Shaping a nanobody against a JAB domain-containing protein

The target is a JAB domain-containing protein, and the sequence used here may be just one domain of it. The binding site spans helices, loops and a little strand, mixing hydrophobic side chains with polar and charged ones. The binder is a nanobody, a single antibody domain with three variable loops, CDR1 to CDR3, on a supporting framework.

Target sequence: MKLIDTPIKLNFLKLITRLSLLNNCEICGLGVKNSLFFLKNIAPDKKTGFLVDPIDYFGIFNKSKIDFCFHSHPEGSCNPSSMDIEMSQNALIDFLIFSVRDKKFSLYNPVREETIYFSI

Starting nanobody: DVQLVESGGGLVHPGGSLRLSCAASGRTSSIMAMGWFRQAPGKDREFVAAIDWSDGSTYYADSVQGRFTISRDNDKNSVYLQMNSLKPEDTAVYYCAALLPRRLGGRYGPQLYWGRGTQVTVSS

Computed backbone of the complex, before any changes:
């Protein structure tokens, strides 16, 4: 039995897990209050990264504060990469990362510069 | 990398107008979008407006909708913010931002780049 140390809802974690396992590419999106927004990954190489259309990225900022950004790593661990840390720090948004390989999550907090790890 | 230089800030009375400009240089061919954020003393930096670099679609925070207009000049790699009907609550440092793809450590992702900011003060 694994404990979740963050206020991220279990049903969000379950949905991210399910959709990540159905894809061989990185999935990505945003958590905003009580909603998940799955966004189309438009990266040239979707196995080692993600990009999102600016309309999707900025369209959500109009409505409410972003609680976290999430994405999956199809073939690697959930350790935040150098790029993940930079994106998180520049946006001041927590990054939730799911490893398809390991079925584990990490949550990077850019203010504390800390990562927690968990499973469901 | 991109460099972003803001200009056009200043002091105005309530109800007044200002036009901010931001010029981008460096790796500008990869710009996906440009926009504006602002930060008032003691508050978090907040989104103001953005414009998609490919199709010109615009996005505004609710607090500025109808008063501010973002526009672009792709030939000059510049973005502009026309601010009308200014209120004391609009007082902040305004930061230009650009969204570009970046690769670091073999991974690919979107990165925001920031200018140094320009002060806007709305006061009697």
């Amino acid at each position: 039995m694994k404990l979740i140390d963050t206020p991220i809802k279990l049903n969000f974690l379950k949905l991210i897990t399910r959709l990540s396992l159905l894809n061989n590419c990185e999935i990505c999106g945003l958590g905003v209050k009580n909603s998940l927004f799955f966004l189309k990954n438009i990266a040239p190489d979707k196995k080692t990264g993600f990009l999102v259309d600016p309309i999707d990225y900025f369209g959500i900022f109009n409505k409410s504060k972003i609680d976290f950004c999430f994405h999956s790593h199809p073939e690697g661990s959930c350790n935040p990469s150098s790029m993940d840390i930079e994106m998180s720090q520049n946006a001041l948004i927590d990054f939730l990362i799911f490893s398809v390989r390991d079925k584990k999550f990490s949550l990077y907090n850019p203010v504390r510069e800390e990562t927690i790890y968990f499973s469901i | 990398d991109v460099q972003l230089v803001e200009s056009g800030g200043g002091l105005v009375h309530p109800g007044g107008s200002l036009r901010l400009s931001c010029a981008a240089s460096g790796r500008t061919s990869s710009i996906m979008a440009m926009g504006w954020f602002r930060q008032a003393p003691g508050k978090d930096r907040e989104f103001v407006a953005a414009i998609d670099w490919s199709d010109g679609s615009t996005y505004y925070a609710d607090s500025v909708q109808g008063r501010f207009t973002i526009s672009r000049d792709n030939d000059k790699n510049s973005v502009y913010l026309q601010m009308n009907s200014l209120k004391p609550e609009d007082t902040a440092v305004y930061y230009c931002a650009a969204l570009l793809p970046r690769r670091l450590g073999g991974r690919y992702g979107p990165q925001l780049y920031w200018g140094r900011g320009t002060q806007v003060t709305v006061s009697s």

All structures and binding effects described here come from computation rather than experiment. Residues are numbered sequentially along each chain, not by an antibody scheme. Each trial alters the working design, meaning the best so far, and is compared with it.

1. What does Gln111→Tyr do in the nanobody's CDR3? It makes a better predicted binder, which becomes the working design. Glutamine lies against target Met83 and Asn90, whereas tyrosine lies against Glu86 and Asn90. Nearby, binder Pro110 gains contact with target Tyr57, and binder Leu112 with target Phe61. The broad ring may help this whole stretch of loop settle onto the target's helices.

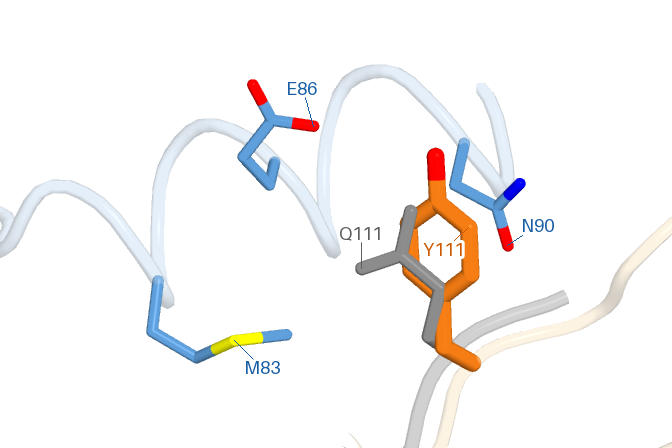
Gln111→Tyr, with the old side chain in gray, the new one in orange, and target Met83, Glu86 and Asn90 in blue. In every panel, a dashed line is a polar contact in that particular model; a bond that most other predictions lack is treated as absent in the text.

2. How does Arg107→Ser in CDR3 fare? The swap is expected to reduce affinity, so arginine stays. Arginine forms a salt bridge with target Glu26 and rests against Thr48 and His73, while serine only grazes Thr48, Ser81 and Met83. A short, neutral side chain probably lacks both the reach and the charge that this spot rewards.

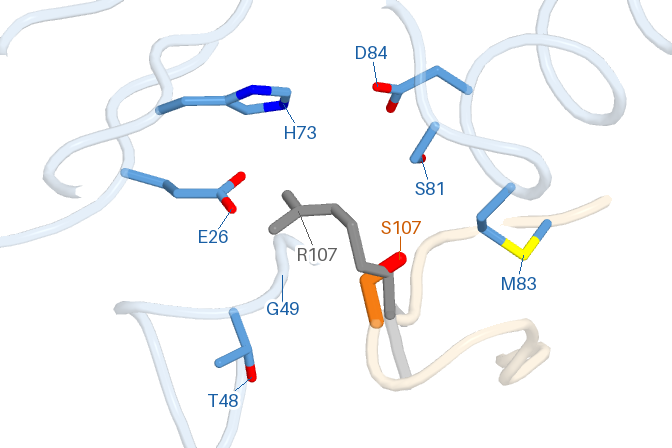
Arg107→Ser, shown with target Glu26, Thr48, His73, Ser81 and Met83.

3. What happens when Leu99→Trp and Arg107→Asp are combined in CDR3? The result is a large predicted loss, and neither is kept. Tryptophan retains leucine's contacts with target Pro54 and Tyr57 and also meets Val52 and Phe58. Aspartate gives up the salt bridge to target Glu26, instead hydrogen bonding to Ser81 and touching Met83. Binder Tyr108 also loses its backbone hydrogen bond to target Thr48, and the Pro110 and Leu112 contacts gained in the first trial disappear. Charge reversal, added bulk or both could be responsible.

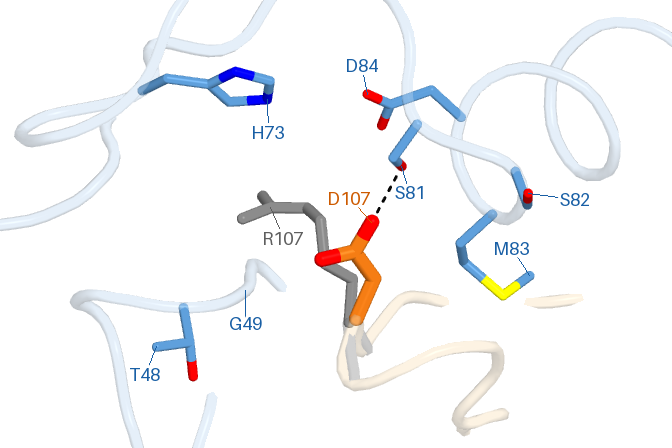
Arg107→Asp, shown with target Thr48, His73, Ser81, Met83 and Asp84.

4. What about Ala50→Pro in CDR2 together with Tyr108→Met in CDR3? This pair is expected to enhance affinity greatly, and both swaps enter the working design. Proline keeps alanine's contact with target Phe58 and adds Ile55, which binder Asp52 now touches too. Methionine drops tyrosine's contacts with target Ala43 and Gly49 but keeps Pro44 and Leu51, along with the backbone hydrogen bonds to Thr48 and Phe50. A compact ring may fill a gap beside the helix, and a flexible chain may suit the target's loop, but the paired change cannot tell us which matters.

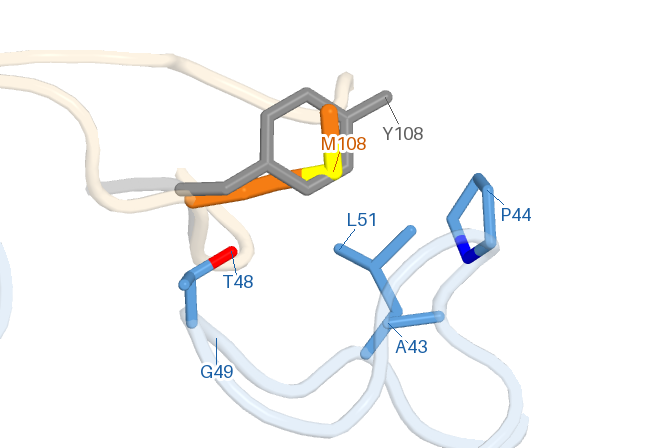
Tyr108→Met, shown with target Ala43, Pro44, Thr48, Gly49 and Leu51.

5. What comes of Tyr111→Phe in CDR3? It gives a poorer predicted binder, and tyrosine remains. Both rings sit against target Glu86 and Asn90, so the contacts do not explain the difference. Phenylalanine lacks only the hydroxyl group, which suggests that a polar tip is welcome beside these polar neighbors.

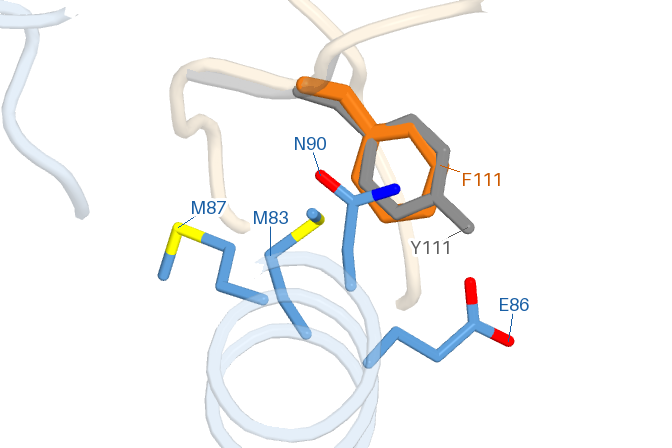
Tyr111→Phe, shown with target Met83, Glu86, Met87 and Asn90.

6. How does CDR3 respond to Leu104→Phe? Predicted affinity falls, so the swap is dropped. Phenylalanine meets the same target residues as leucine: Ser82, Met83 and Glu86. The larger, flat ring may fit this helical surface less comfortably, though the contacts alone give no reason.

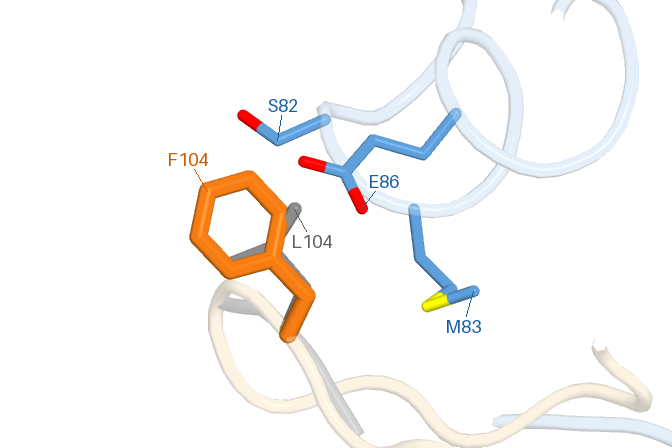
Leu104→Phe, shown with target Ser82, Met83 and Glu86.

7. What is the effect of Pro50→Trp in CDR2? The variant is a much poorer predicted binder, and proline stays. Tryptophan still touches target Ile55 and Phe58 and adds Pro54. Other contacts appear, including binder Tyr111 with target Met83 and Met87, but binder Met32, Asp52 and Arg107 lose their packing against target Leu51, Ile55 and Thr48, respectively. Such scattered changes suggest that the bulky ring shifts how the whole nanobody sits.

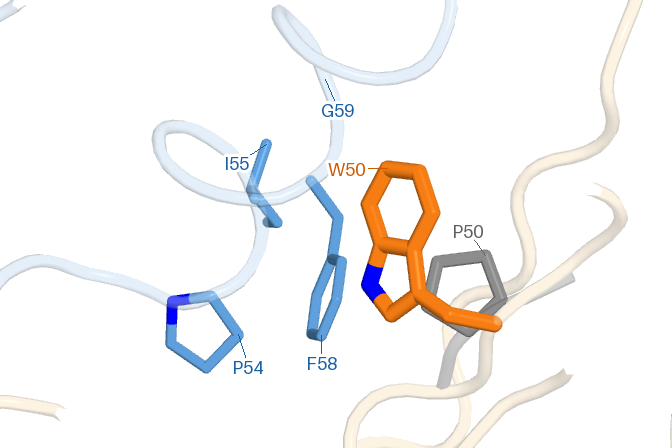
Pro50→Trp, shown with target Pro54, Ile55, Phe58 and Gly59.

8. What follows from Pro50→Asp in CDR2 plus Pro110→Arg in CDR3? Together they are expected to reduce affinity sharply, and both are discarded. In the working design, Pro50 rests on target Ile55 and Phe58, while Pro110 nestles among target Phe50, Leu51, Tyr57 and Met87. The variant cannot be placed reliably on the target, so its contacts are unknown. Burying a charge among hydrophobic groups is generally costly, and either swap could suffer from that.

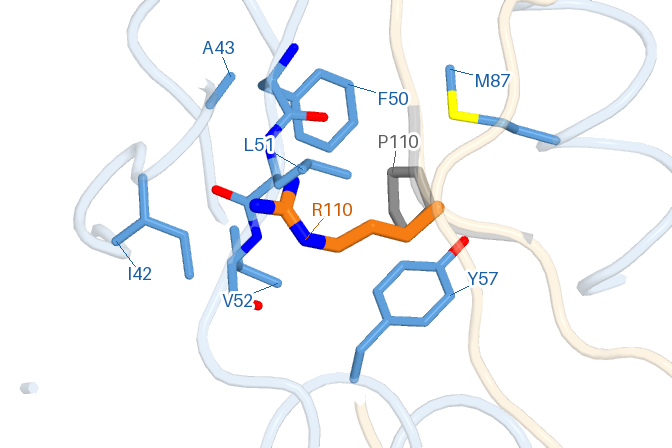
Pro110→Arg, laid onto the earlier design's pose, with target Phe50, Leu51, Tyr57 and Met87.

9. Where does Gly109→Glu in CDR3 lead? It brings a predicted loss, leaving the working design as it is. Glycine only brushes the target, whereas glutamate presses against Phe50 and Met83 and hydrogen bonds to His71. However, its negative charge lands near target Asp84. Binder Tyr111 and Leu112 gain contacts, but Leu104 parts from target Ser82 and Glu86, and Pro110 from target Met87. Crowding and charge repulsion may outweigh the new interactions.

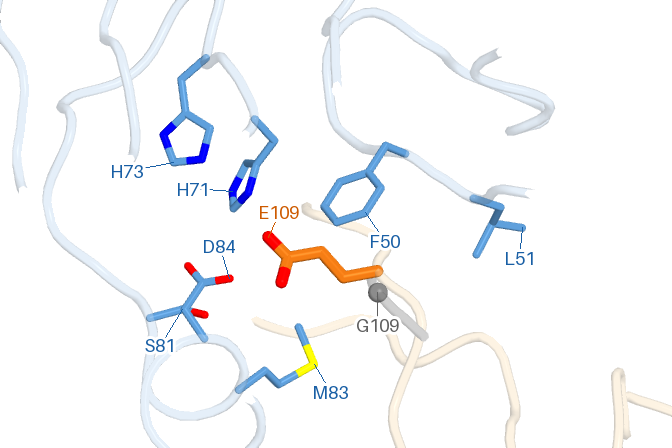
Gly109→Glu, shown with target Phe50, His71, Met83 and Asp84.

10. How does Leu99→Val in CDR3 turn out? It is a predicted gain and is carried forward. The shorter valine covers the same target residues as leucine: Pro54, Tyr57 and Phe58. Backbone hydrogen bonds appear from binder Phe47 to target Asn62 and from binder Pro110 to target Tyr57, although binder Ala33 loses touch with target Phe58. Trimming the side chain while keeping it hydrophobic may let its surroundings fit more closely.

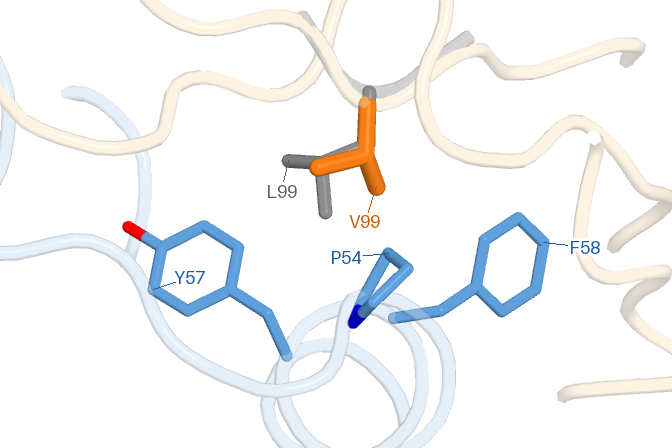
Leu99→Val, shown with target Pro54, Tyr57 and Phe58.

11. What does Gly109→Leu do in CDR3? It produces a far poorer predicted binder, so glycine is retained. Leucine turns glycine's faint contacts with target Phe50, Met83 and Met87 into firm ones. Its neighbors pick up some contacts, but binder Arg102, Leu104 and Arg107 stop packing against target Met83, Ser82 and His73, respectively. Since both a charged and a hydrophobic replacement fare worse, the loop probably depends on glycine's small size or backbone freedom.

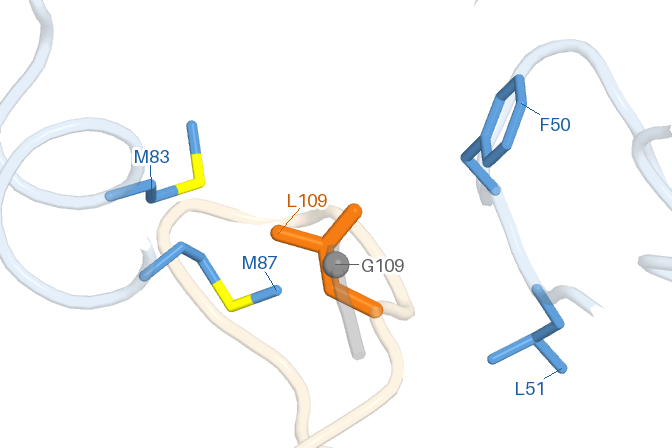
Gly109→Leu, shown with target Phe50, Leu51, Met83 and Met87.

12. What happens with the adjacent CDR3 swaps Pro101→Ile and Arg102→Met? A large loss of affinity is predicted, and neither is adopted. Beforehand, Pro101 touches target Leu51, while Arg102 lies along target Met83 and forms a salt bridge with Glu86. The variant's position on the target is too uncertain to read. Methionine cannot make that salt bridge, and replacing proline may loosen the loop, but these effects cannot be separated here.

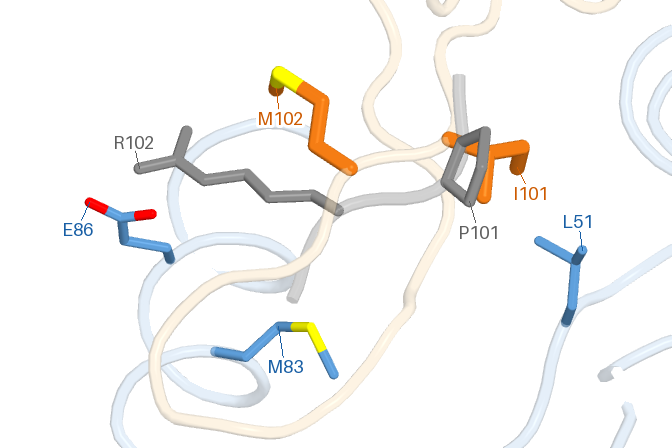
Pro101→Ile and Arg102→Met, shown with target Leu51, Met83 and Glu86.

13. How does Ile51→Met in CDR2 fare? Predicted affinity is essentially unchanged, and the working design keeps isoleucine. Either side chain only skims target Ile55, which probably explains why exchanging one hydrophobic residue for another matters so little.

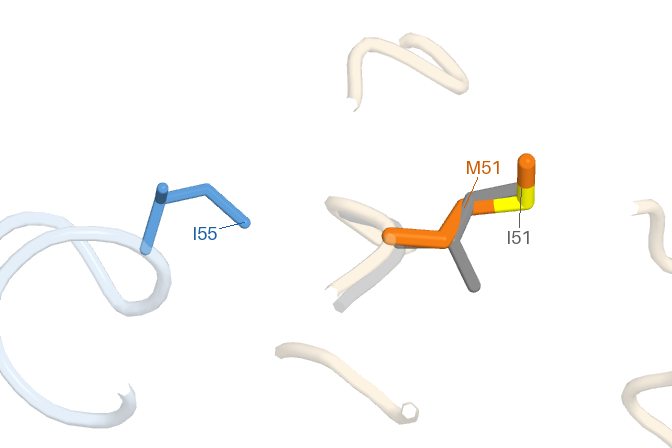
Ile51→Met, shown with target Ile55.

14. What about Met32→Leu in CDR1? The swap is predicted to be roughly neutral and is not carried forward. Methionine touches target Leu51 and Pro54, while leucine reaches only Pro54. That extra contact with Leu51 therefore seems to contribute little.

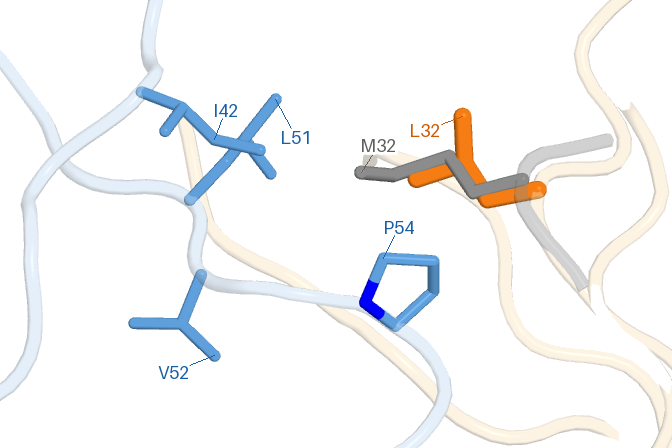
Met32→Leu, shown with target Ile42, Leu51, Val52 and Pro54.

15. What comes of Pro50→Ile in CDR2? It is expected to reduce affinity greatly, so proline remains. Isoleucine holds on to target Phe58 but loses Ile55. Binder Tyr59 gains contacts and binder Asp62 forms a salt bridge with target Lys63, yet the backbone hydrogen bond from binder Phe47 to target Asn62 goes. So does the packing of binder Ala97 against target Phe58 and of binder Val99 against target Tyr57. Taken with the tryptophan result, this suggests that position 50 needs a compact shape and that hydrophobicity alone is insufficient.

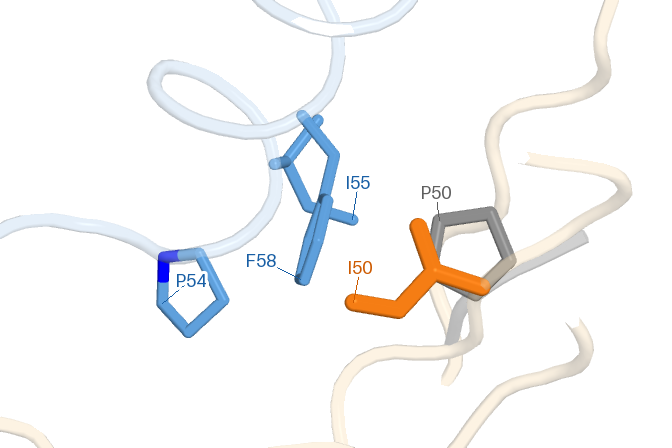
Pro50→Ile, shown with target Pro54, Ile55 and Phe58.

16. What is the effect of Pro110→Gly in CDR3? The predicted loss is large, and the swap is set aside. Glycine preserves the backbone hydrogen bond to target Tyr57 but gives up proline's packing against Phe50, Leu51, Tyr57 and Met87. Binder Phe47 also loses its hydrogen bond to target Asn62. Proline probably both fills a hydrophobic hollow and stiffens the loop, and glycine can do neither.

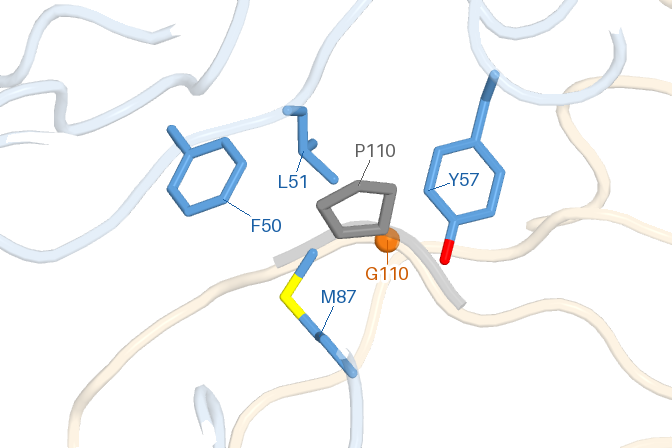
Pro110→Gly, shown with target Phe50, Leu51, Tyr57 and Met87.

The best design overall is the one from trial 10, carrying Ala50→Pro, Leu99→Val, Tyr108→Met and Gln111→Tyr. It is a far better predicted binder than the starting nanobody, and its interface is modelled with confidence.

Final nanobody: DVQLVESGGGLVHPGGSLRLSCAASGRTSSIMAMGWFRQAPGKDREFVAPIDWSDGSTYYADSVQGRFTISRDNDKNSVYLQMNSLKPEDTAVYYCAAVLPRRLGGRMGPYLYWGRGTQVTVSS

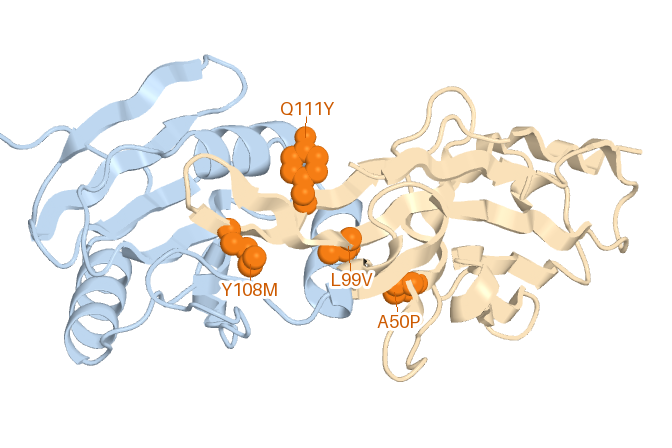
The whole final complex, with the target in pale blue, the binder in pale orange and the side chains that differ from the start as orange spheres.

So what does this target want from a binder? Against the helix bearing target Pro54, Ile55, Tyr57 and Phe58, the predictions favor compact hydrophobic residues, namely proline at binder position 50 and valine at 99. The framework aromatics Phe37, Phe47 and Trp114 extend that coverage toward target Phe61 and Asn62.

CDR3 carries most of the remaining interface. Here the predictions favor Pro110 in the hydrophobic patch around target Phe50 and Met87, glycine just before it, and leucine over phenylalanine at 104. Polar spots suit polar partners: binder Arg107 reaching target Glu26, and binder Tyr111 beside target Glu86 and Asn90. Binder Arg102, with its salt bridge, and Met108, with its backbone hydrogen bonds, also belong to the favored design, though neither is tested alone.

Conservative swaps at binder positions 32 and 51 make little predicted difference. What the predictions argue against is bulk at 50, a large side chain at 109, removing the ring at 110 and giving up arginine at 107. A larger residue that adds contacts of its own can still lower predicted affinity, so judge it by what happens across the whole interface.